Shaping a minibinder against Avd

A phenylalanine sits in a loop of Avd, a diversity-generating retroelement protein from Chloroflexota, with arginines, a glutamate and a tyrosine just before it in the chain. This loop and the nearby helices formed the site for an 87-residue minibinder. All structures and binding outcomes here were computed, and none was measured in an assay.

Target sequence: MSESPIFVKTYDLIQWLLPRTLKFSREYRFALAVPIQNHAFALQRCLIEAARANEKRETAYHLRQADVELTLLRYKIRLSRDLRVLNFQGYEHAGRLIDEVGRLLGGWMKQRGVDDAKAS

Starting binder: DDDDDDDFDLSMEELKEVAVLMKQNGIEVEYSDDKDEFQKALVKKYMIATGVDEDDEDDEELYKRYKKVLKLYLIVNRFNWLLPADQ

Predicted starting complex, target first:
Amino acid sequence: MSESPIFVKTYDLIQWLLPRTLKFSREYRFALAVPIQNHAFALQRCLIEAARANEKRETAYHLRQADVELTLLRYKIRLSRDLRVLNFQGYEHAGRLIDEVGRLLGGWMKQRGVDDAKAS
Amino acid sequence: DDDDDDDFDLSMEELKEVAVLMKQNGIEVEYSDDKDEFQKALVKKYMIATGVDEDDEDDEELYKRYKKVLKLYLIVNRFNWLLPADQ
Repeated sequence: MSESPIFVKTYDLIQWLLPRTLKFSREYRFALAVPIQNHAFALQRCLIEAARANEKRETAYHLRQADVELTLLRYKIRLSRDLRVLNFQGYEHAGRLIDEVGRLLGGWMKQRGVDDAKAS
Repeated sequence: DDDDDDDFDLSMEELKEVAVLMKQNGIEVEYSDDKDEFQKALVKKYMIATGVDEDDEDDEELYKRYKKVLKLYLIVNRFNWLLPADQ
């Protein structure tokens, strides 16, 4: 059975984020780098839990939590650019990785009837 | 003074919140009933945790920079309504 694309893309996101956030200036380690890393791992955990859930309600709960984690990740990536901790090229690349996971997550949520009618 | 650090002063309640966040990151915290002493202690412990040499913890420019970063640290995490179970 082939691996679901969302898990592949979430792994790609984590694999890029970890070394990049370790290069953040040290004063932002706890304010930005660590929270960004935590959001990425929490996102992955939520997706795994959604895939292993036995009930539709439990699946929906974990997908909603994944969406929250991805949203918070987007906020902190944008803030990192605005504070010039992350350069424009890094911001754009992180954005592309996040958007790809978001597209797949949105499709999964729609498939399961987790209706968040957000246009993003 | 073009930068009156009062804009980055935290209340006693905010300092207690920052202390919780710091402990969650494994940073040793020193409590004080005096707000100014408490804030100074938290900023210095934060500086050390990020790798600032103990000999440099009294550097006024580094202190001012990290005081602003500590305020940011609180603000970033103050949207905790989006992170209900992380604590």

In the starting model, residues from all three binder helices gathered around that phenylalanine, the target's Phe30, while the third helix continued toward the target's Leu72, Tyr75 and Lys76. In each round a script made substitutions in the template, meaning the best binder so far.

Round 1 combined Y46A + V69R. The binder's Tyr46 had rested against target Phe30 and hydrogen-bonded to the backbone of Glu27, while its Val69 touched target Glu27 and Tyr28. Compared with the template, the pair produced looser predicted binding. Ala46 still met Phe30 but could not make the hydrogen bond, and Arg69 lay against target Arg26 and Glu27. The pose shifted, and binder Gly51 lost its backbone bond to Arg26. New contacts elsewhere apparently did not compensate.

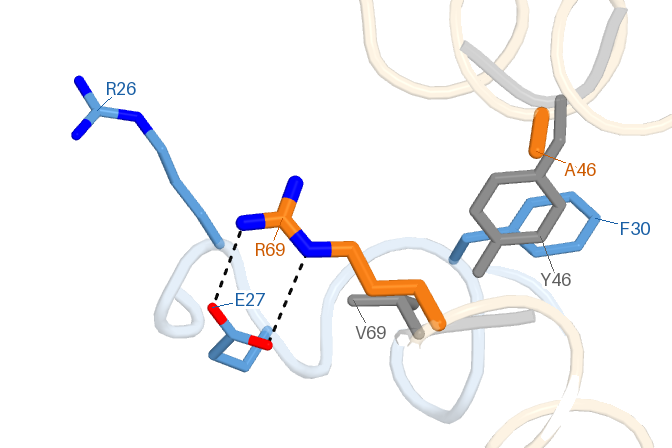
Y46A + V69R near target Arg26, Glu27 and Phe30, with the old binder overlaid on the new pose (old side chains gray, new ones orange, target residues blue). These views use one predicted model apiece and draw its polar contacts as dashes; some don't hold up in repeat predictions, and the text doesn't count them.

Round 2 made F79M in the third helix, where the binder's phenylalanine had no steady target contact. Modelled binding came out stronger than for the template. Met79 settled against target Tyr75 and Lys76, probably because its flexible chain could reach the aromatic ring and the nonpolar stem of the lysine where a rigid ring could not. This variant became the template.

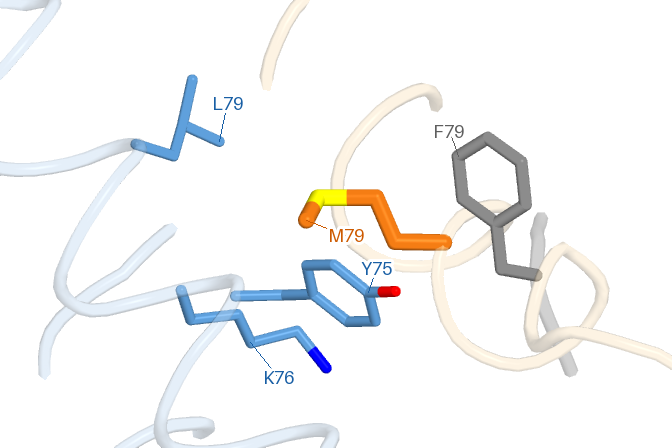
F79M beside target Tyr75, Lys76 and Leu79.

Round 3 paired Y46K + V76L, replacing the binder's loop-binding tyrosine and a valine that touched target Pro35 and Lys76. Predicted affinity was far lower than the template's. No reliable pose emerged, so the new contacts were unknown. A positive charge near the loop's arginines or crowding by the longer leucine could have been responsible.

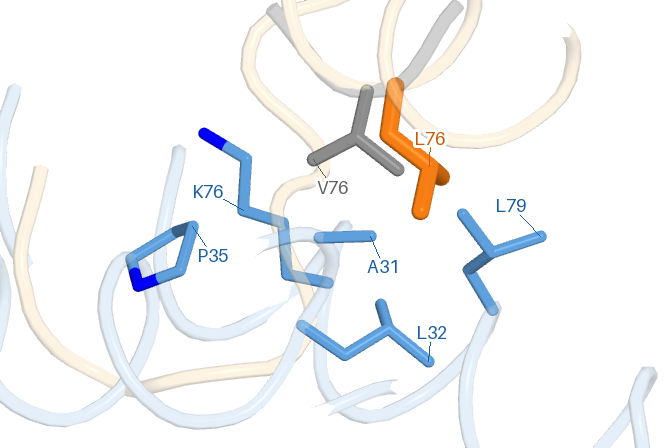
V76L overlaid on the earlier pose, among target Ala31, Leu32, Pro35, Lys76 and Leu79.

Round 4 tested T50V, at a binder threonine lying against target Arg26 and Phe30. It produced equivalent predicted binding, and the template stayed. Valine, nearly the same shape, kept both contacts, suggesting that the hydroxyl mattered little.

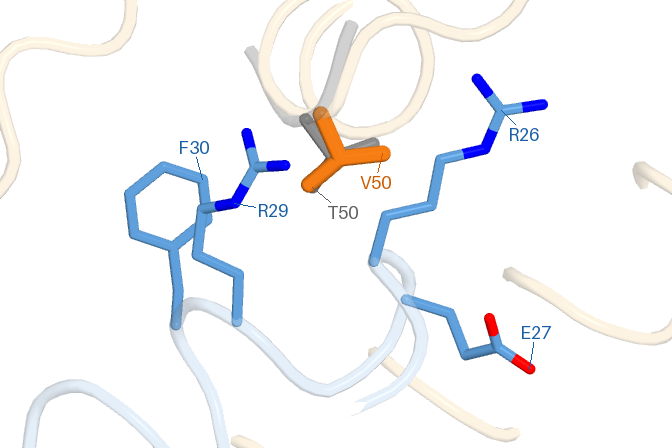
T50V near target Arg26, Glu27, Arg29 and Phe30.

Round 5 made Q87N at the binder's C-terminus, which had no lasting contact with the target. Computed binding came out about equal to the template's. Asparagine found no partner either, and was not kept.

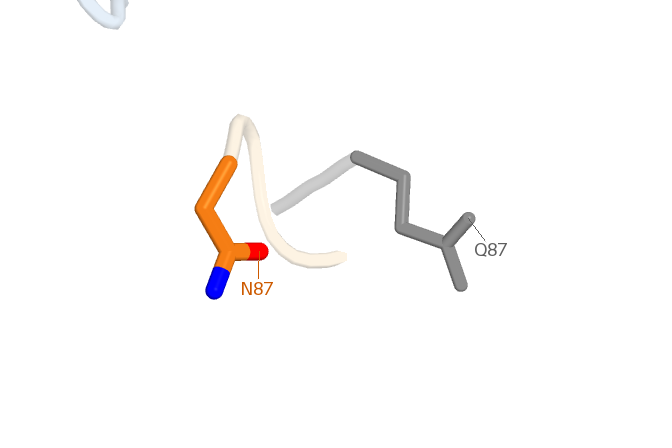
Q87N, with no target residue close enough to draw.

Round 6 joined Y46L + R65N. The binder's Tyr46 held target Glu27 and Phe30, whereas its Arg65 only grazed Glu27. Predicted affinity was similar, leaving the template unchanged. Leu46 lost the backbone hydrogen bond and barely reached Phe30, but Asn65 formed a hydrogen bond to Glu27. A gain may have offset a loss, though neither substitution was tested alone.

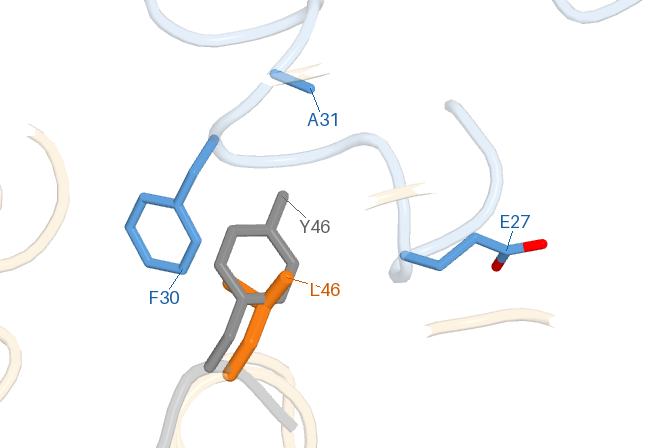
Y46L near target Glu27, Phe30 and Ala31.

Round 7 introduced G51Y + M79L. The binder's Gly51 made a backbone hydrogen bond to target Arg26, and its Met79 lay on target Tyr75 and Lys76. The pair produced much looser predicted binding. Tyr51 kept the bond, but Leu79 made no steady contact. Branched leucine may have lacked methionine's reach, and replacing glycine may also have strained the binder's loop.

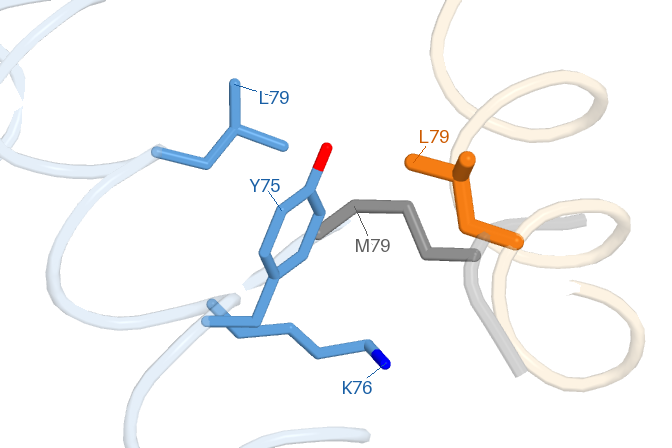
M79L beside target Tyr75, Lys76 and Leu79.

Round 8 combined Y46V + V69F, at binder positions that both touched target Glu27, with Tyr46 also meeting Phe30. Modelled binding came out far weaker than for the template. The complex could not be placed with confidence. Valine could not supply the tyrosine's hydrogen bond, and phenylalanine may have been too bulky at position 69, but the two effects could not be separated.

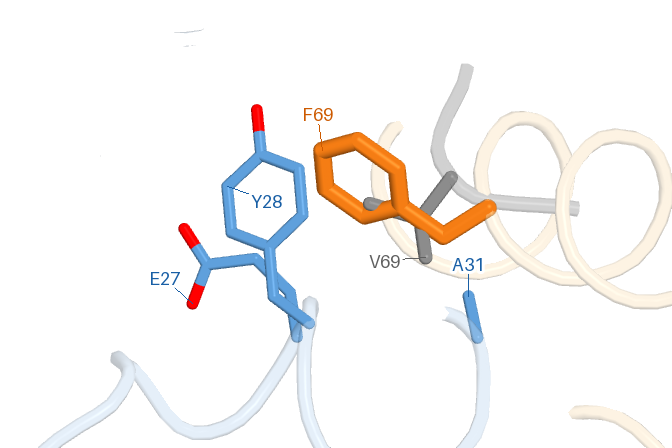
V69F near target Glu27, Tyr28 and Ala31.

Round 9 made Y66H, where the binder's tyrosine leaned on target Glu27. Predicted affinity was lower than the template's. Histidine kept that contact, yet binder Leu72 parted from target Ala31, and binder Met79 from target Lys76. The larger ring may have helped to position the whole third helix.

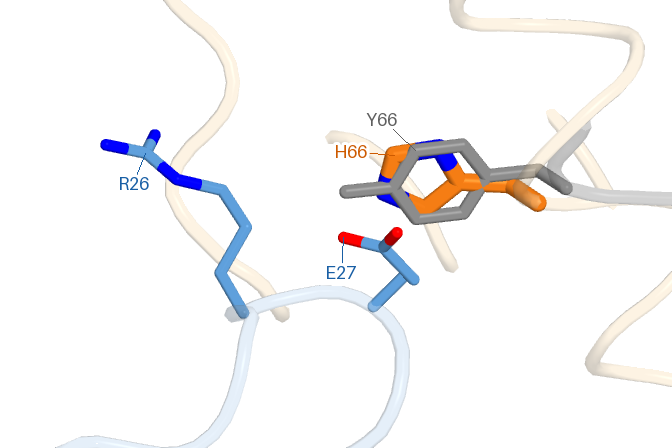
Y66H near target Arg26 and Glu27.

Round 10 paired N80D + L83F. The binder's Asn80 hydrogen-bonded to target Lys76, and its Leu83 touched target Val68, Thr71 and Leu72. The pair produced equivalent predicted binding and was not kept. Asp80 formed a salt bridge with Lys76, while Phe83 met Val68 and Leu72. A salt bridge must repay the cost of stripping water from two charges, so it may have offered little over the neutral bond.

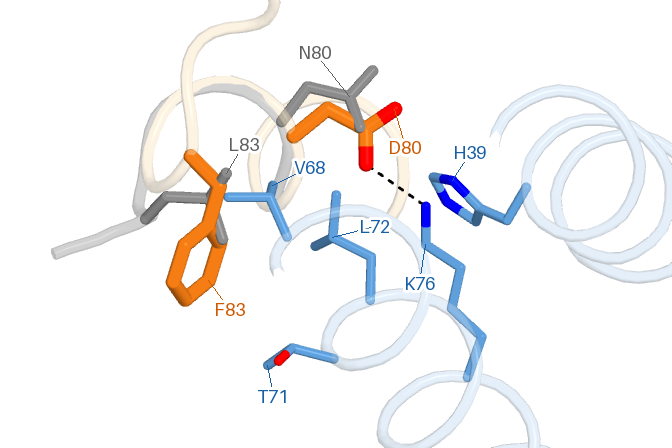
N80D + L83F near target His39, Val68, Thr71, Leu72 and Lys76, with the old binder overlaid on the new pose.

Round 11 tested N25Y, at a first-helix asparagine of the binder that bordered target Phe30. Computed binding came out much weaker than for the template. Tyr25 touched both Phe30 and target Val34, but binder Leu72 lost target Ala31 and binder Met79 lost target Lys76. The added bulk perhaps disturbed the fit farther along the interface.

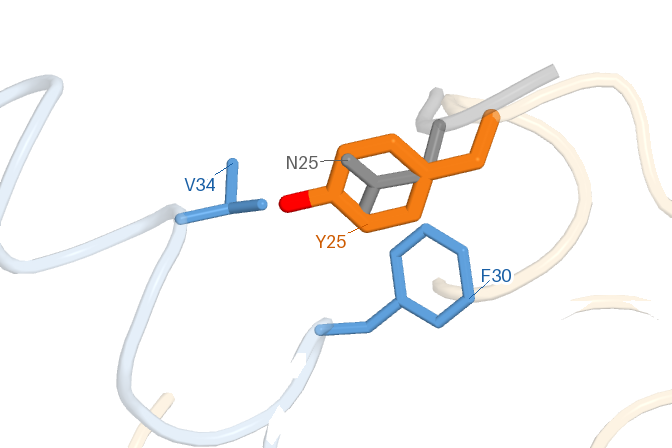
N25Y beside target Phe30 and Val34.

Round 12 introduced L72M + V76D. The binder's Leu72 sat among target Tyr28, Ala31, Leu32 and Leu83, and its Val76 against target Pro35 and Lys76. Predicted affinity was far lower, and the model gave no dependable pose. Burying aspartate in these largely nonpolar surroundings was a plausible cause, despite the nearby lysine, although the methionine could also have contributed.

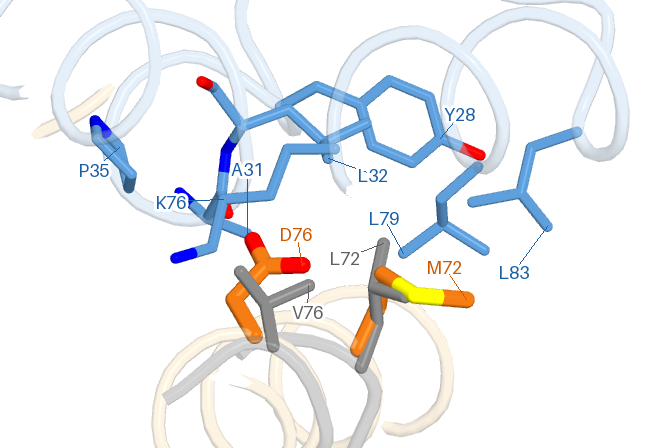
L72M + V76D overlaid on the earlier pose, among target Tyr28, Ala31, Leu32, Pro35, Lys76, Leu79 and Leu83.

Round 13 joined R65K + L83F. The binder's Arg65 only brushed target Glu27, while its Leu83 lay on target Val68, Thr71 and Leu72. Compared with the template, the pair produced tighter predicted binding. Lys65 lay against Glu27 and formed a salt bridge with it, and Phe83 met target Leu72 and Tyr75. Since L83F had brought no net gain alongside N80D, the lysine may have mattered, but neither was isolated. Both entered the template.

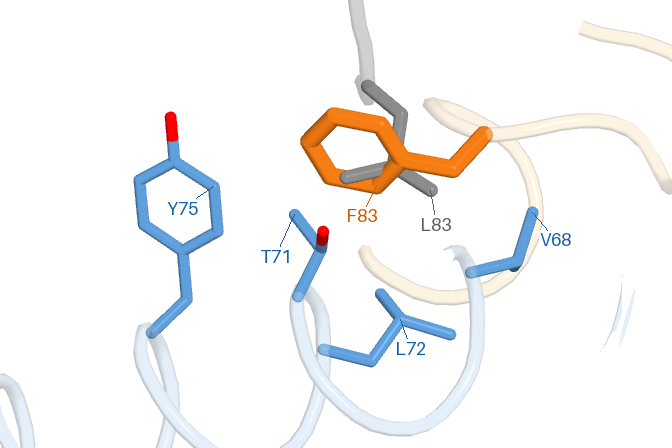
L83F near target Val68, Thr71, Leu72 and Tyr75.

Round 14 made L21I, at a first-helix binder leucine with no steady target contact. Modelled binding came out weaker than for the template. Isoleucine also stayed clear of the target, although binder Met79 lost target Lys76. Direct contacts did not explain the result; the branched side chain may have altered the binder's own packing.

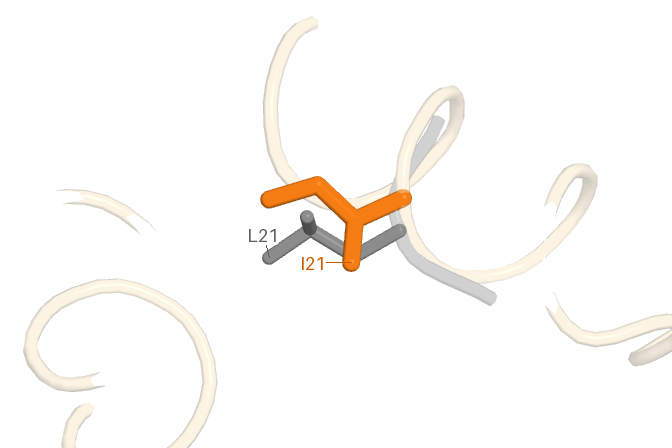
L21I, with no target residue close enough to draw.

Round 15 applied Q87N to the updated template, whose terminal glutamine still lacked a steady partner. Predicted affinity was similar. Asparagine again made no lasting contact, and the template was retained.

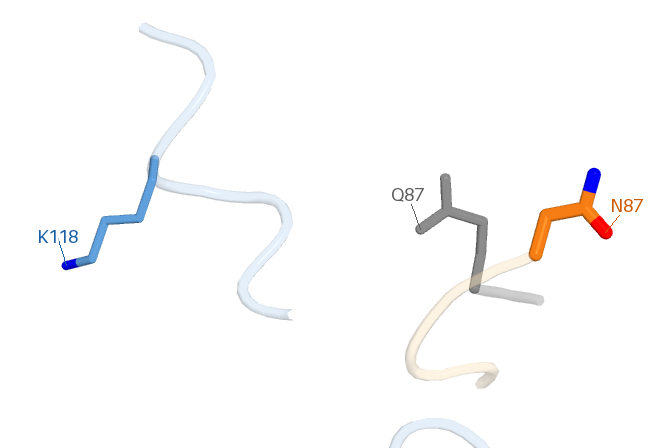
Q87N with target Lys118.

Round 16 combined F83Y + P84M. The binder's Phe83 touched target Leu72 and Tyr75, whereas its Pro84 had no stable contact. The pair produced looser predicted binding. Tyr83 kept only Leu72, and Met84 found no partner. Binder Val76 also lost target Pro35, and binder Met79 lost target Lys76. The added hydroxyl may have suited this nonpolar patch poorly, though removing proline could also have loosened the chain.

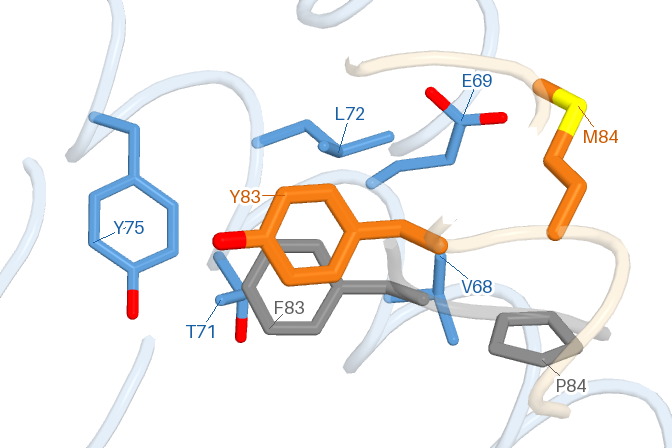
F83Y + P84M near target Val68, Glu69, Thr71, Leu72 and Tyr75.

Round 17 paired L72V + P84Y. The binder's Leu72 met target Tyr28, Ala31 and Leu83, while its Pro84 remained unengaged. Computed binding came out stronger than for the template. Val72 kept Tyr28 and Leu83, and Tyr84 spread across target Val68, Glu69 and Leu72, hydrogen-bonding to Glu69. A ring tipped with a hydroxyl seemed well matched to that mixed surface, though the valine's share was unknown. Both substitutions were carried forward.

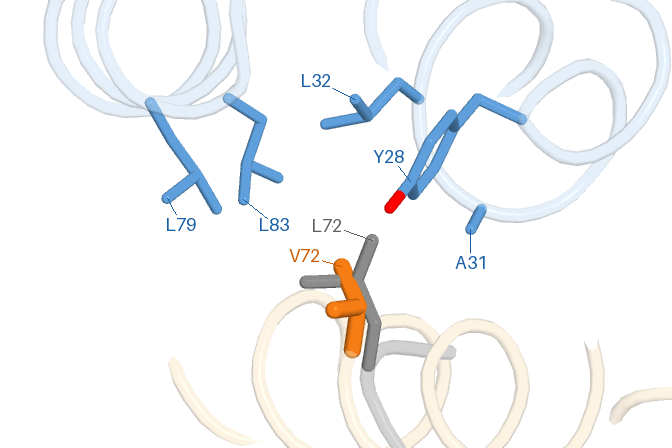
L72V among target Tyr28, Ala31, Leu32, Leu79 and Leu83.

Round 18 introduced N25L + K68R. The binder's Asn25 bordered target Phe30, and its Lys68 just reached target Tyr28 and Leu83. Predicted affinity was lower than the template's. Leu25 still touched Phe30, but Arg68 had no steady contact. Despite some new contacts elsewhere, binder Ile27 lost Phe30 and binder Val76 lost a backbone hydrogen bond to target Lys76. Leucine, like tyrosine before it, may have disturbed the fit around Phe30, though the arginine could not be excluded.

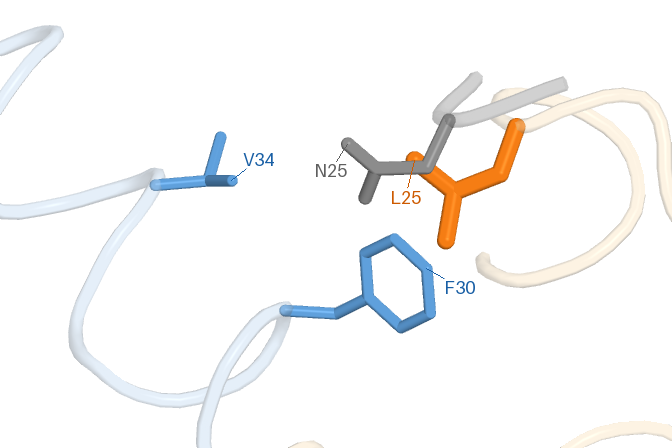
N25L beside target Phe30 and Val34.

The best design was therefore the template from round 17, carrying R65K + L72V + F79M + L83F + P84Y. It was predicted to bind far better than the starting binder, with a confidently modelled interface.

Final binder: DDDDDDDFDLSMEELKEVAVLMKQNGIEVEYSDDKDEFQKALVKKYMIATGVDEDDEDDEELYKKYKKVLKVYLIVNRMNWLFYADQ

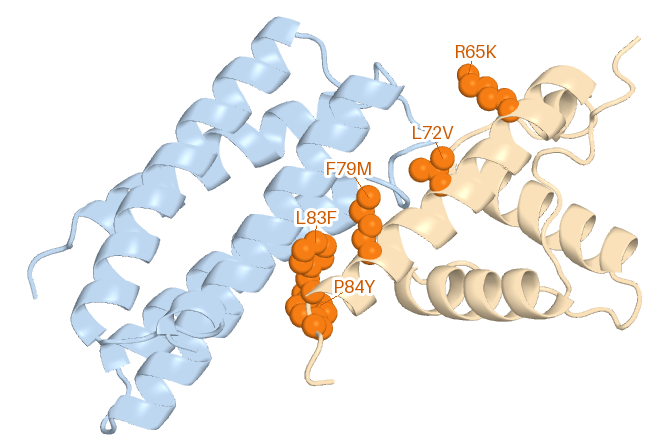
The final complex, with the target pale blue, the binder pale orange and side chains that differ from the start shown as orange spheres.

The predictions favored a binder that gripped both the target's loop and its helical surface. At the loop, binder Asn25, Ile27, Tyr46, Ala49, Thr50 and Tyr73 surrounded target Phe30, with valine an acceptable alternative at 50. Binder Tyr46 and Gly51 supplied hydrogen bonds to the loop, while a lysine at 65 and a tyrosine at 66 engaged target Glu27.

Along the binder's third helix, the favored pattern was compact valines at 69, 72 and 76, a flexible methionine at 79 and a hydrogen-bonding partner for target Lys76 at 80. Phenylalanine at 83 and tyrosine at 84 covered the patch around target Leu72, with the tyrosine also bonding to target Glu69.

The predictions disfavored tyrosine at binder position 25, histidine at 66 and isoleucine at 21. Variants with larger or charged side chains at 69 or 76 also fared poorly, as did most that replaced Tyr46, though that evidence came only from paired substitutions.